# Mutating a minibinder against a cyanobacterial acyltransferase

The surface covered by this binder centres on one helix of an acyltransferase from Cyanobacteriota. The helix begins with a short hydrophobic stretch and continues into charged and polar residues, with a loop and a second helix alongside.

Target sequence: MQTAQDKKLRYQICCEKLPLAVYREVAAHLRQVEGVETGLIPQQSQHFDYTQSQVGGLWVEYSEQVNPGARQQVDRILAYYSDRFGPWEPS

Starting minibinder, 89 residues long: GITFKDFEKAFNKLDDKDKKNFKKLFKKLFGDSAPLYFSIFIIGFSADSKYAYLFYSFVRKFIEKNPDLKKEFEDLLWLFQKIEEKLNQ

Backbone model:
């Protein structure tokens, strides 16, 4: 029987027209939260060169055990940026 | 992070157009201070999460104070992203 710990929570989000500098700021900010990894999703090759958004989004991954404080902290960080730059959408 | 040596190797993998654009953008943005800001950007772009956050927060605020240069800054950061991709090849 597998333990309850063997599946990580991972999701992908984007913010329309968010500048590259802000995406990298968000990623660096999120990485400060214990148990959180994140990275940028490149704009896919078919429209990478032609879209207003320079990055396709970012992915967020929590460590093997869900940490309630980490999720809350990540949500607080993401809300800070959405209040300034617009909503995060699933991607 | 990355070293200045690793960054230089990756920069040299850019095509000639991108290399020219990189130098042109740095000169346009920073003038005679370009060598100083080049060092700051390499360190900040490749720093670990704590120092990277401070660096990108600073870049964001700098752009807010200099909105006429927003496109140039964004173009420069995209060239840094291309360089980062070359590091991973």
């Amino acid at each position: 029987m597998q333990t309850a710990q063997d599946k990580k929570l991972r999701y992908q989000i984007c913010c329309e027209k968010l500048p590259l500098a802000v995406y990298r700021e968000v990623a660096a900010h999120l990485r400060q939260v214990e148990g959180v990894e994140t990275g940028l999703i490149p704009q896919q090759s078919q429209h990478f060169d032609y879209t207003q958004s320079q990055v396709g989004g970012l992915w967020v991954e929590y460590s093997e055990q869900v940490n309630p404080g980490a999720r809350q902290q990540v949500d607080r960080i993401l809300a800070y940026y959405s209040d300034r730059f617009g909503p995060w959408e699933p991607s | 992070g990355i070293t200045f040596k690793d960054f230089e190797k990756a920069f040299n993998k850019l095509d000639d157009k991108d290399k020219k654009n990189f130098k042109k953008l740095f000169k346009k943005l920073f003038g005679d201070s370009a060598p100083l800001y080049f060092s700051i950007f390499i360190i900040g772009f490749s720093a670990d999460s704590k120092y990277a956050y401070l660096f990108y927060s600073f870049v964001r605020k700098f752009i807010e104070k200099n909105p006429d240069l927003k496109k140039e800054f964004e173009d420069l950061l995209w060239l840094f992203q291309k360089i980062e991709e070359k590091l991973n090849q």

Every structure and binding effect described here was predicted by computation, not measured.

At the start, binder helix 4 laid Y53, Y56 and R60 along the target helix, all touching target E25. From binder helix 5, L77 and W78 met target L20, while Q81 and E84 made polar contacts with target R24. A script chose the mutations, and each variant was built from and compared with the current lead, the best design up to that point.

## R60M

Replacing binder R60 with methionine was predicted to be harmful. This helix 4 arginine had rested against target V22, E25 and F85 and formed a salt bridge with E25. The variant could not be placed reliably on the target, so its contacts are unknown, but losing the charge pair is a likely cause.

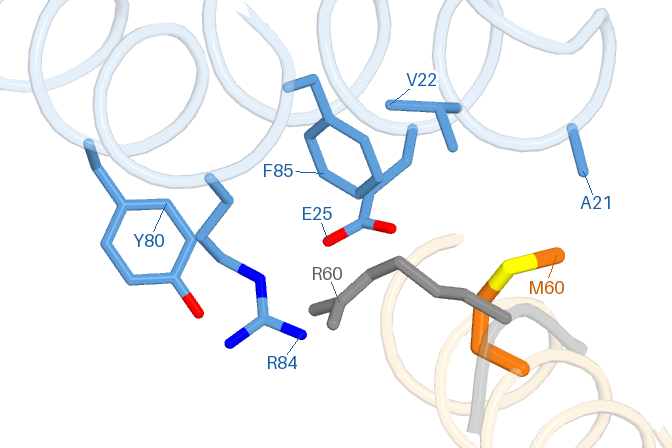
R60M overlaid on the earlier pose, with the old side chain gray, the new one orange, and target A21, V22, E25, Y80, R84 and F85 blue. The close-ups each come from a single predicted structure, whose polar contacts are dashed; the discussion ignores those that don't recur across predictions.

## Y56D

Computed binding went down with Y56D, also in helix 4. The tyrosine had lain against target R24 and E25 and hydrogen-bonded to R24, whereas the aspartate variant yielded no trustworthy complex. Aspartate is probably too short to cover that surface, and target E25 may repel it.

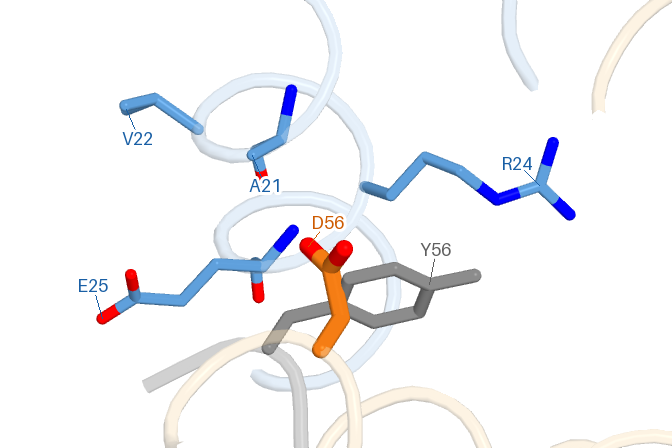
Y56D superimposed on the earlier pose, beside target A21, V22, R24 and E25.

## E84R

E84R, a charge reversal in binder helix 5, was predicted to be damaging. The glutamate had formed a salt bridge with target R24. No dependable binding mode emerged with arginine, plausibly because an attractive pair had become two positive charges.

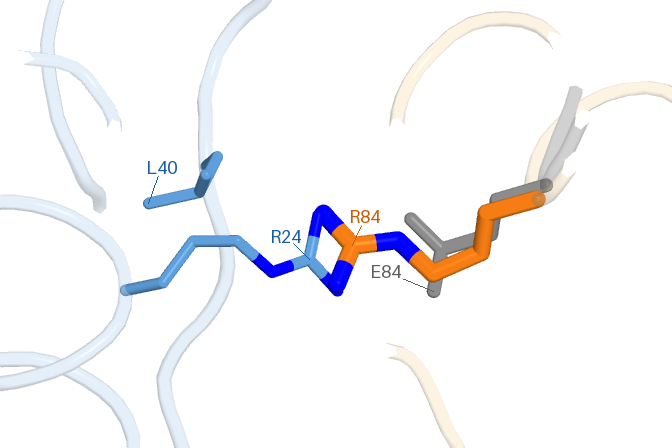
E84R laid onto the earlier pose, with target R24 and L40.

## Y56W

With tryptophan at binder position 56, computed binding went up sharply. The tyrosine's hydrogen bond to target R24 disappeared, but the new ring kept contact with R24 and E25 and extended to A21. Binder Y53 also picked up target Q32. Broader coverage by the indole seems to have outweighed the lost bond, and this variant became the current lead.

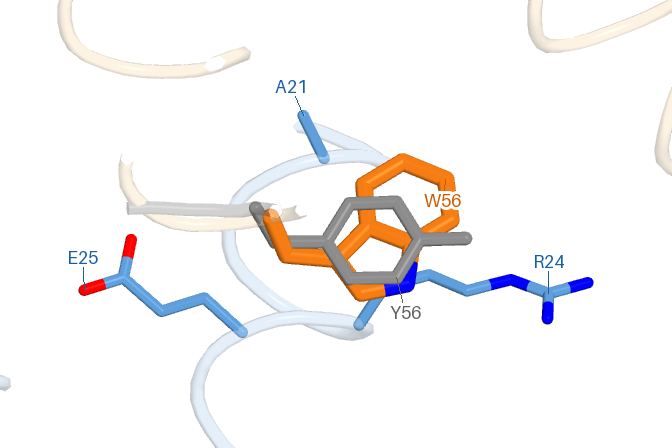
Y56W with target A21, R24 and E25.

## S49Y

S49Y, in helix 4, lowered computed binding. The serine had no consistent partner in the current lead, and tyrosine only grazed target A28 and Q32, while binder Y53 lost its contact with Q32. The added ring may have disturbed its neighbour one turn away while contributing little itself.

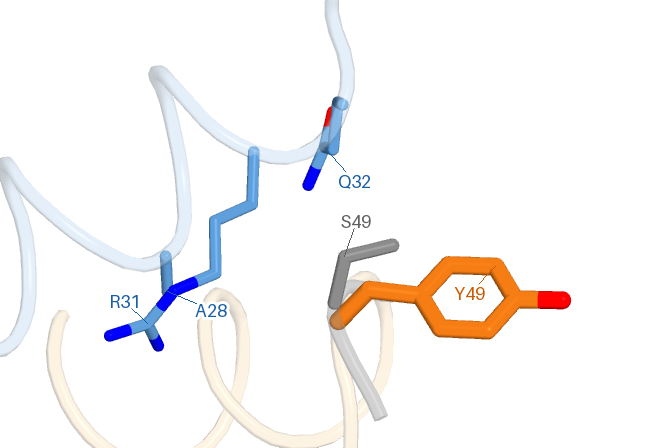
S49Y near target A28, R31 and Q32.

## F45Y

Adding a hydroxyl to binder F45, in helix 3, was predicted to be harmful. Both phenylalanine and tyrosine leaned on target R24, and binder Y53 again lost target Q32. A partly buried hydroxyl can be costly, but these contacts do not clearly explain the decline.

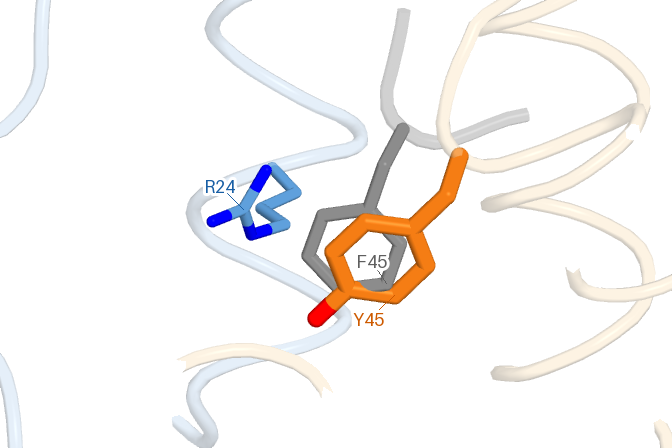
F45Y beside target R24.

## E74N

E74N, in helix 5, was predicted to be harmless but brought no gain, so it was not kept. Glutamate and asparagine each just brushed target P19. The contact between binder Y53 and target Q32 vanished here too, suggesting that its loss alone did not account for the previous two results.

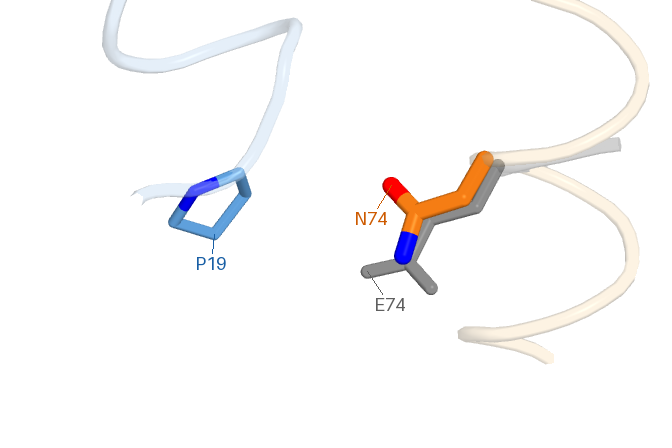
E74N beside target P19.

## D75K

Swapping binder D75 for lysine was predicted to be advantageous. The helix 5 aspartate had made no lasting contact, whereas lysine settled against F48 in a target loop. Binder E74 and W78 also gained target F48, and binder K71 reached target Y50, although binder Y53 let go of target Q32. Lysine's methylene groups can lie along an aromatic ring, but removing aspartate's negative charge may have mattered as much. D75K joined Y56W in the current lead.

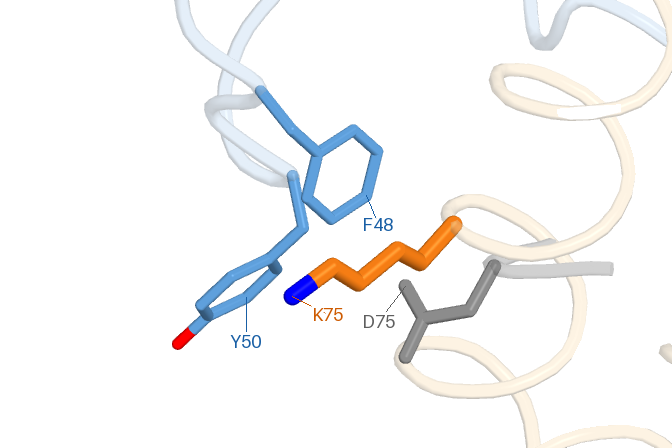
D75K with target F48 and Y50.

## L77K

Computed binding fell steeply with L77K. This helix 5 leucine had covered target L20 and A21, at the hydrophobic end of the target helix, and the lysine variant found no convincing placement. Burying a charge against nonpolar side chains was the probable problem.

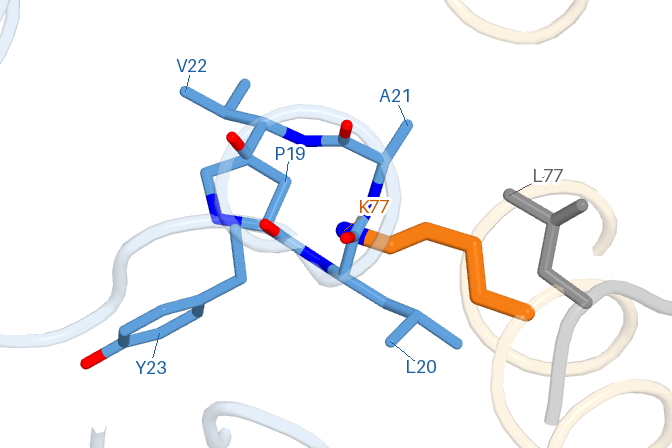
L77K overlaid on the earlier pose, with target P19, L20, A21, V22 and Y23.

## K71E

Reversing the charge of binder K71 was predicted to be tolerated, leaving the current lead unchanged. Glutamate sat against target Y50 as lysine had, and binder E74 gained target P19. This helix 5 contact apparently depended little on the sign of the charge.

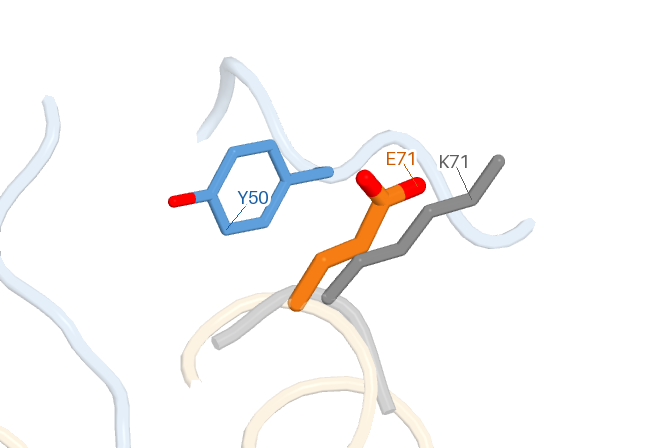
K71E next to target Y50.

## L77A

Trimming binder L77 to alanine sent computed binding down. Alanine still touched target L20 and A21, but binder Q81 lost its contact with L20. Binder E74 gained contacts with target P19 and L20, including a hydrogen bond to the L20 backbone, without making up the difference. Together with L77K, this suggests that the position needs both nonpolar character and bulk.

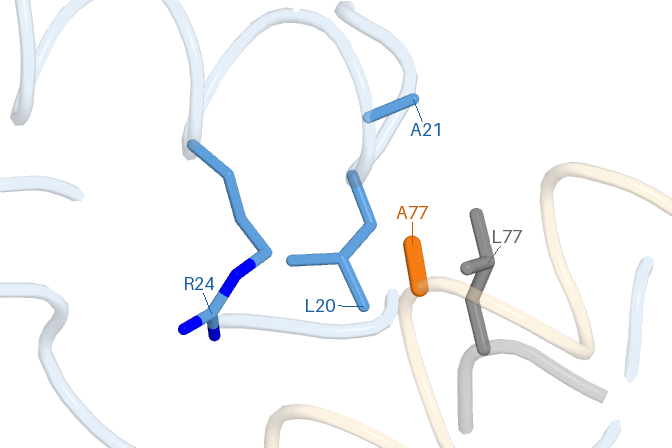
L77A with target L20, A21 and R24.

## K75R

K75R left computed binding about level and was not adopted. Arginine lay against target F48 as lysine had, and binder E74 added target P19. The two long, positive side chains appeared interchangeable here.

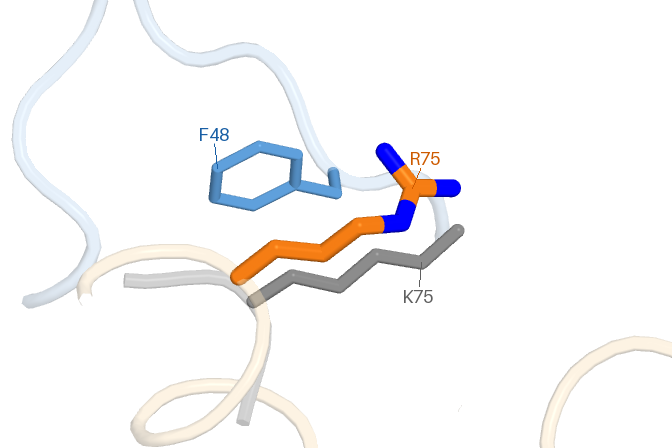
K75R beside target F48.

## V59A

V59A, in binder helix 4, was predicted to be damaging. Neither valine nor alanine made more than glancing contact with target A21, but binder E74 lost target F48. Valine may help hold the binder's helices in position, an indirect role that the contacts cannot confirm.

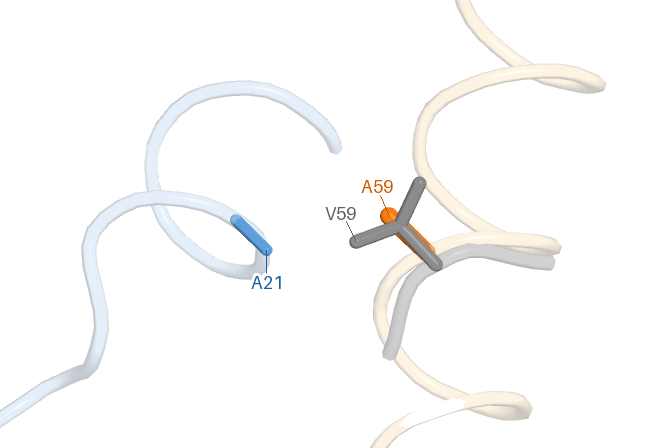
V59A near target A21.

## R60M on the Y56W+D75K background

When R60M was tried on the current lead, computed binding dropped heavily. This time a complex could be modelled: methionine touched target A21 and V22, but arginine's contacts with target E25 and F85 were gone, salt bridge included. Binder S57 also lost target E25. A long nonpolar chain thus seems a poor substitute for one with a charged tip.

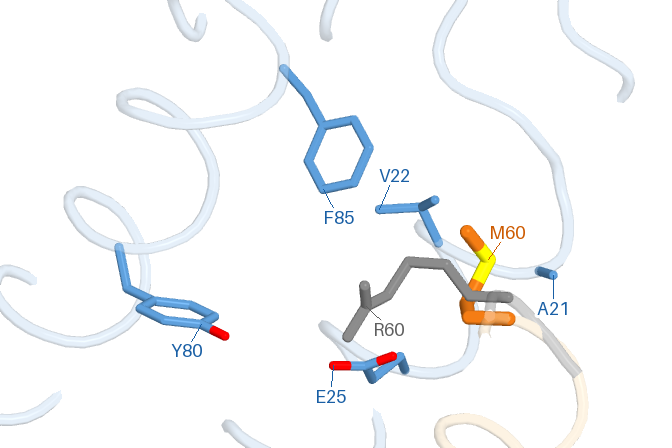
R60M with target A21, V22, E25, Y80 and F85.

## K75N

Asparagine in place of binder K75 was predicted to be harmless, though no better, and lysine stayed. The contact with target F48 survived, and binder W78 gained target Q46. Since a short, neutral residue did as well as lysine or arginine, the earlier benefit of D75K probably came from removing aspartate.

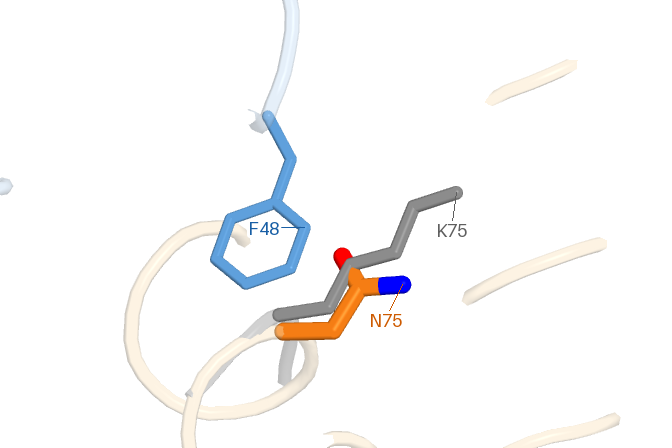
K75N next to target F48.

## K70A

K70A, in helix 5, was predicted to be very helpful. Lysine had no stable contact with the target, and alanine merely skimmed target Y50. The larger change came one turn away, where binder E74 gained contact with target P19 and hydrogen bonds to target Q54 and the backbone of target L20. Removing the lysine may have freed that glutamate from an internal charge pair, or let the helix approach more closely. The mutation was kept.

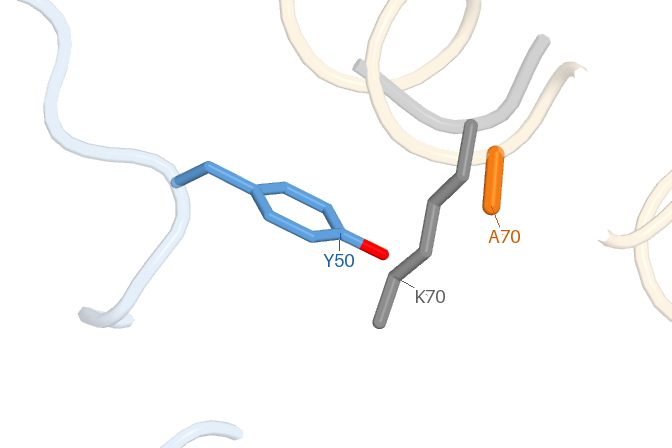
K70A near target Y50.

## E84P

Proline at binder position 84 was predicted to be severely damaging. Glutamate's salt bridge with target R24 was lost, proline made no regular contact in its place, and binder E74 lost its hydrogen bond to target Q54. Both substitutions tried here removed the negative charge, and proline, which lacks a backbone NH, may also have distorted helix 5.

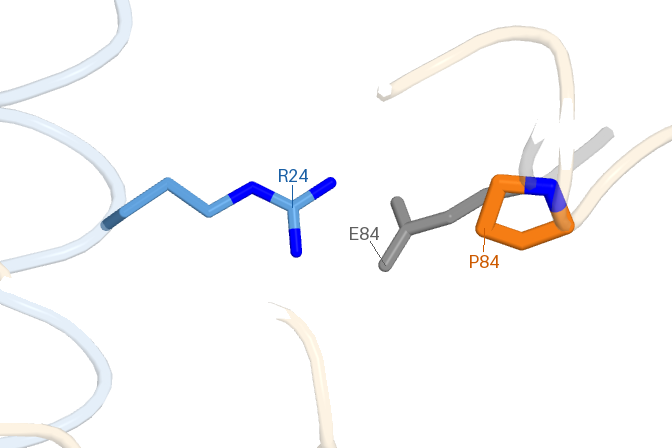
E84P with target R24.

## Y56W+K70A+D75K

The best design combined Y56W+K70A+D75K. Its computed binding was far above that of the starting design, and its interface was predicted with confidence.

Final sequence: GITFKDFEKAFNKLDDKDKKNFKKLFKKLFGDSAPLYFSIFIIGFSADSKYAYLFWSFVRKFIEKNPDLAKEFEKLLWLFQKIEEKLNQ

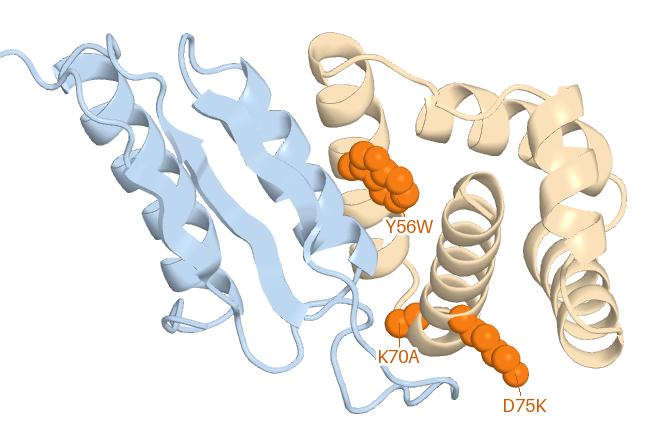
The final complex, with the target pale blue, the binder pale orange and the side chains of Y56W+K70A+D75K as orange spheres.

## What this target wants from a binder

Along the target helix, the predictions favored a large aromatic flanked by complementary charges: binder W56 across target A21, R24 and E25, binder R60 paired with target E25, and binder E84 paired with target R24. They also favored a bulky nonpolar residue, binder L77, over target L20 and A21. Binder F45, Y53, W78 and Q81 supplied further contacts, though only F45 was varied.

Near the target loop bearing F48, Y50 and Q54, the predictions preferred alanine to lysine at binder position 70, which accompanied new hydrogen bonds from binder E74. Binder position 75 accepted lysine, arginine or asparagine, and position 71 accepted either charge.

The predictions argued against aspartate at binder positions 56 and 75, giving up either salt bridge, lysine or alanine at 77, alanine at 59, tyrosine at 45 or 49, and proline at 84.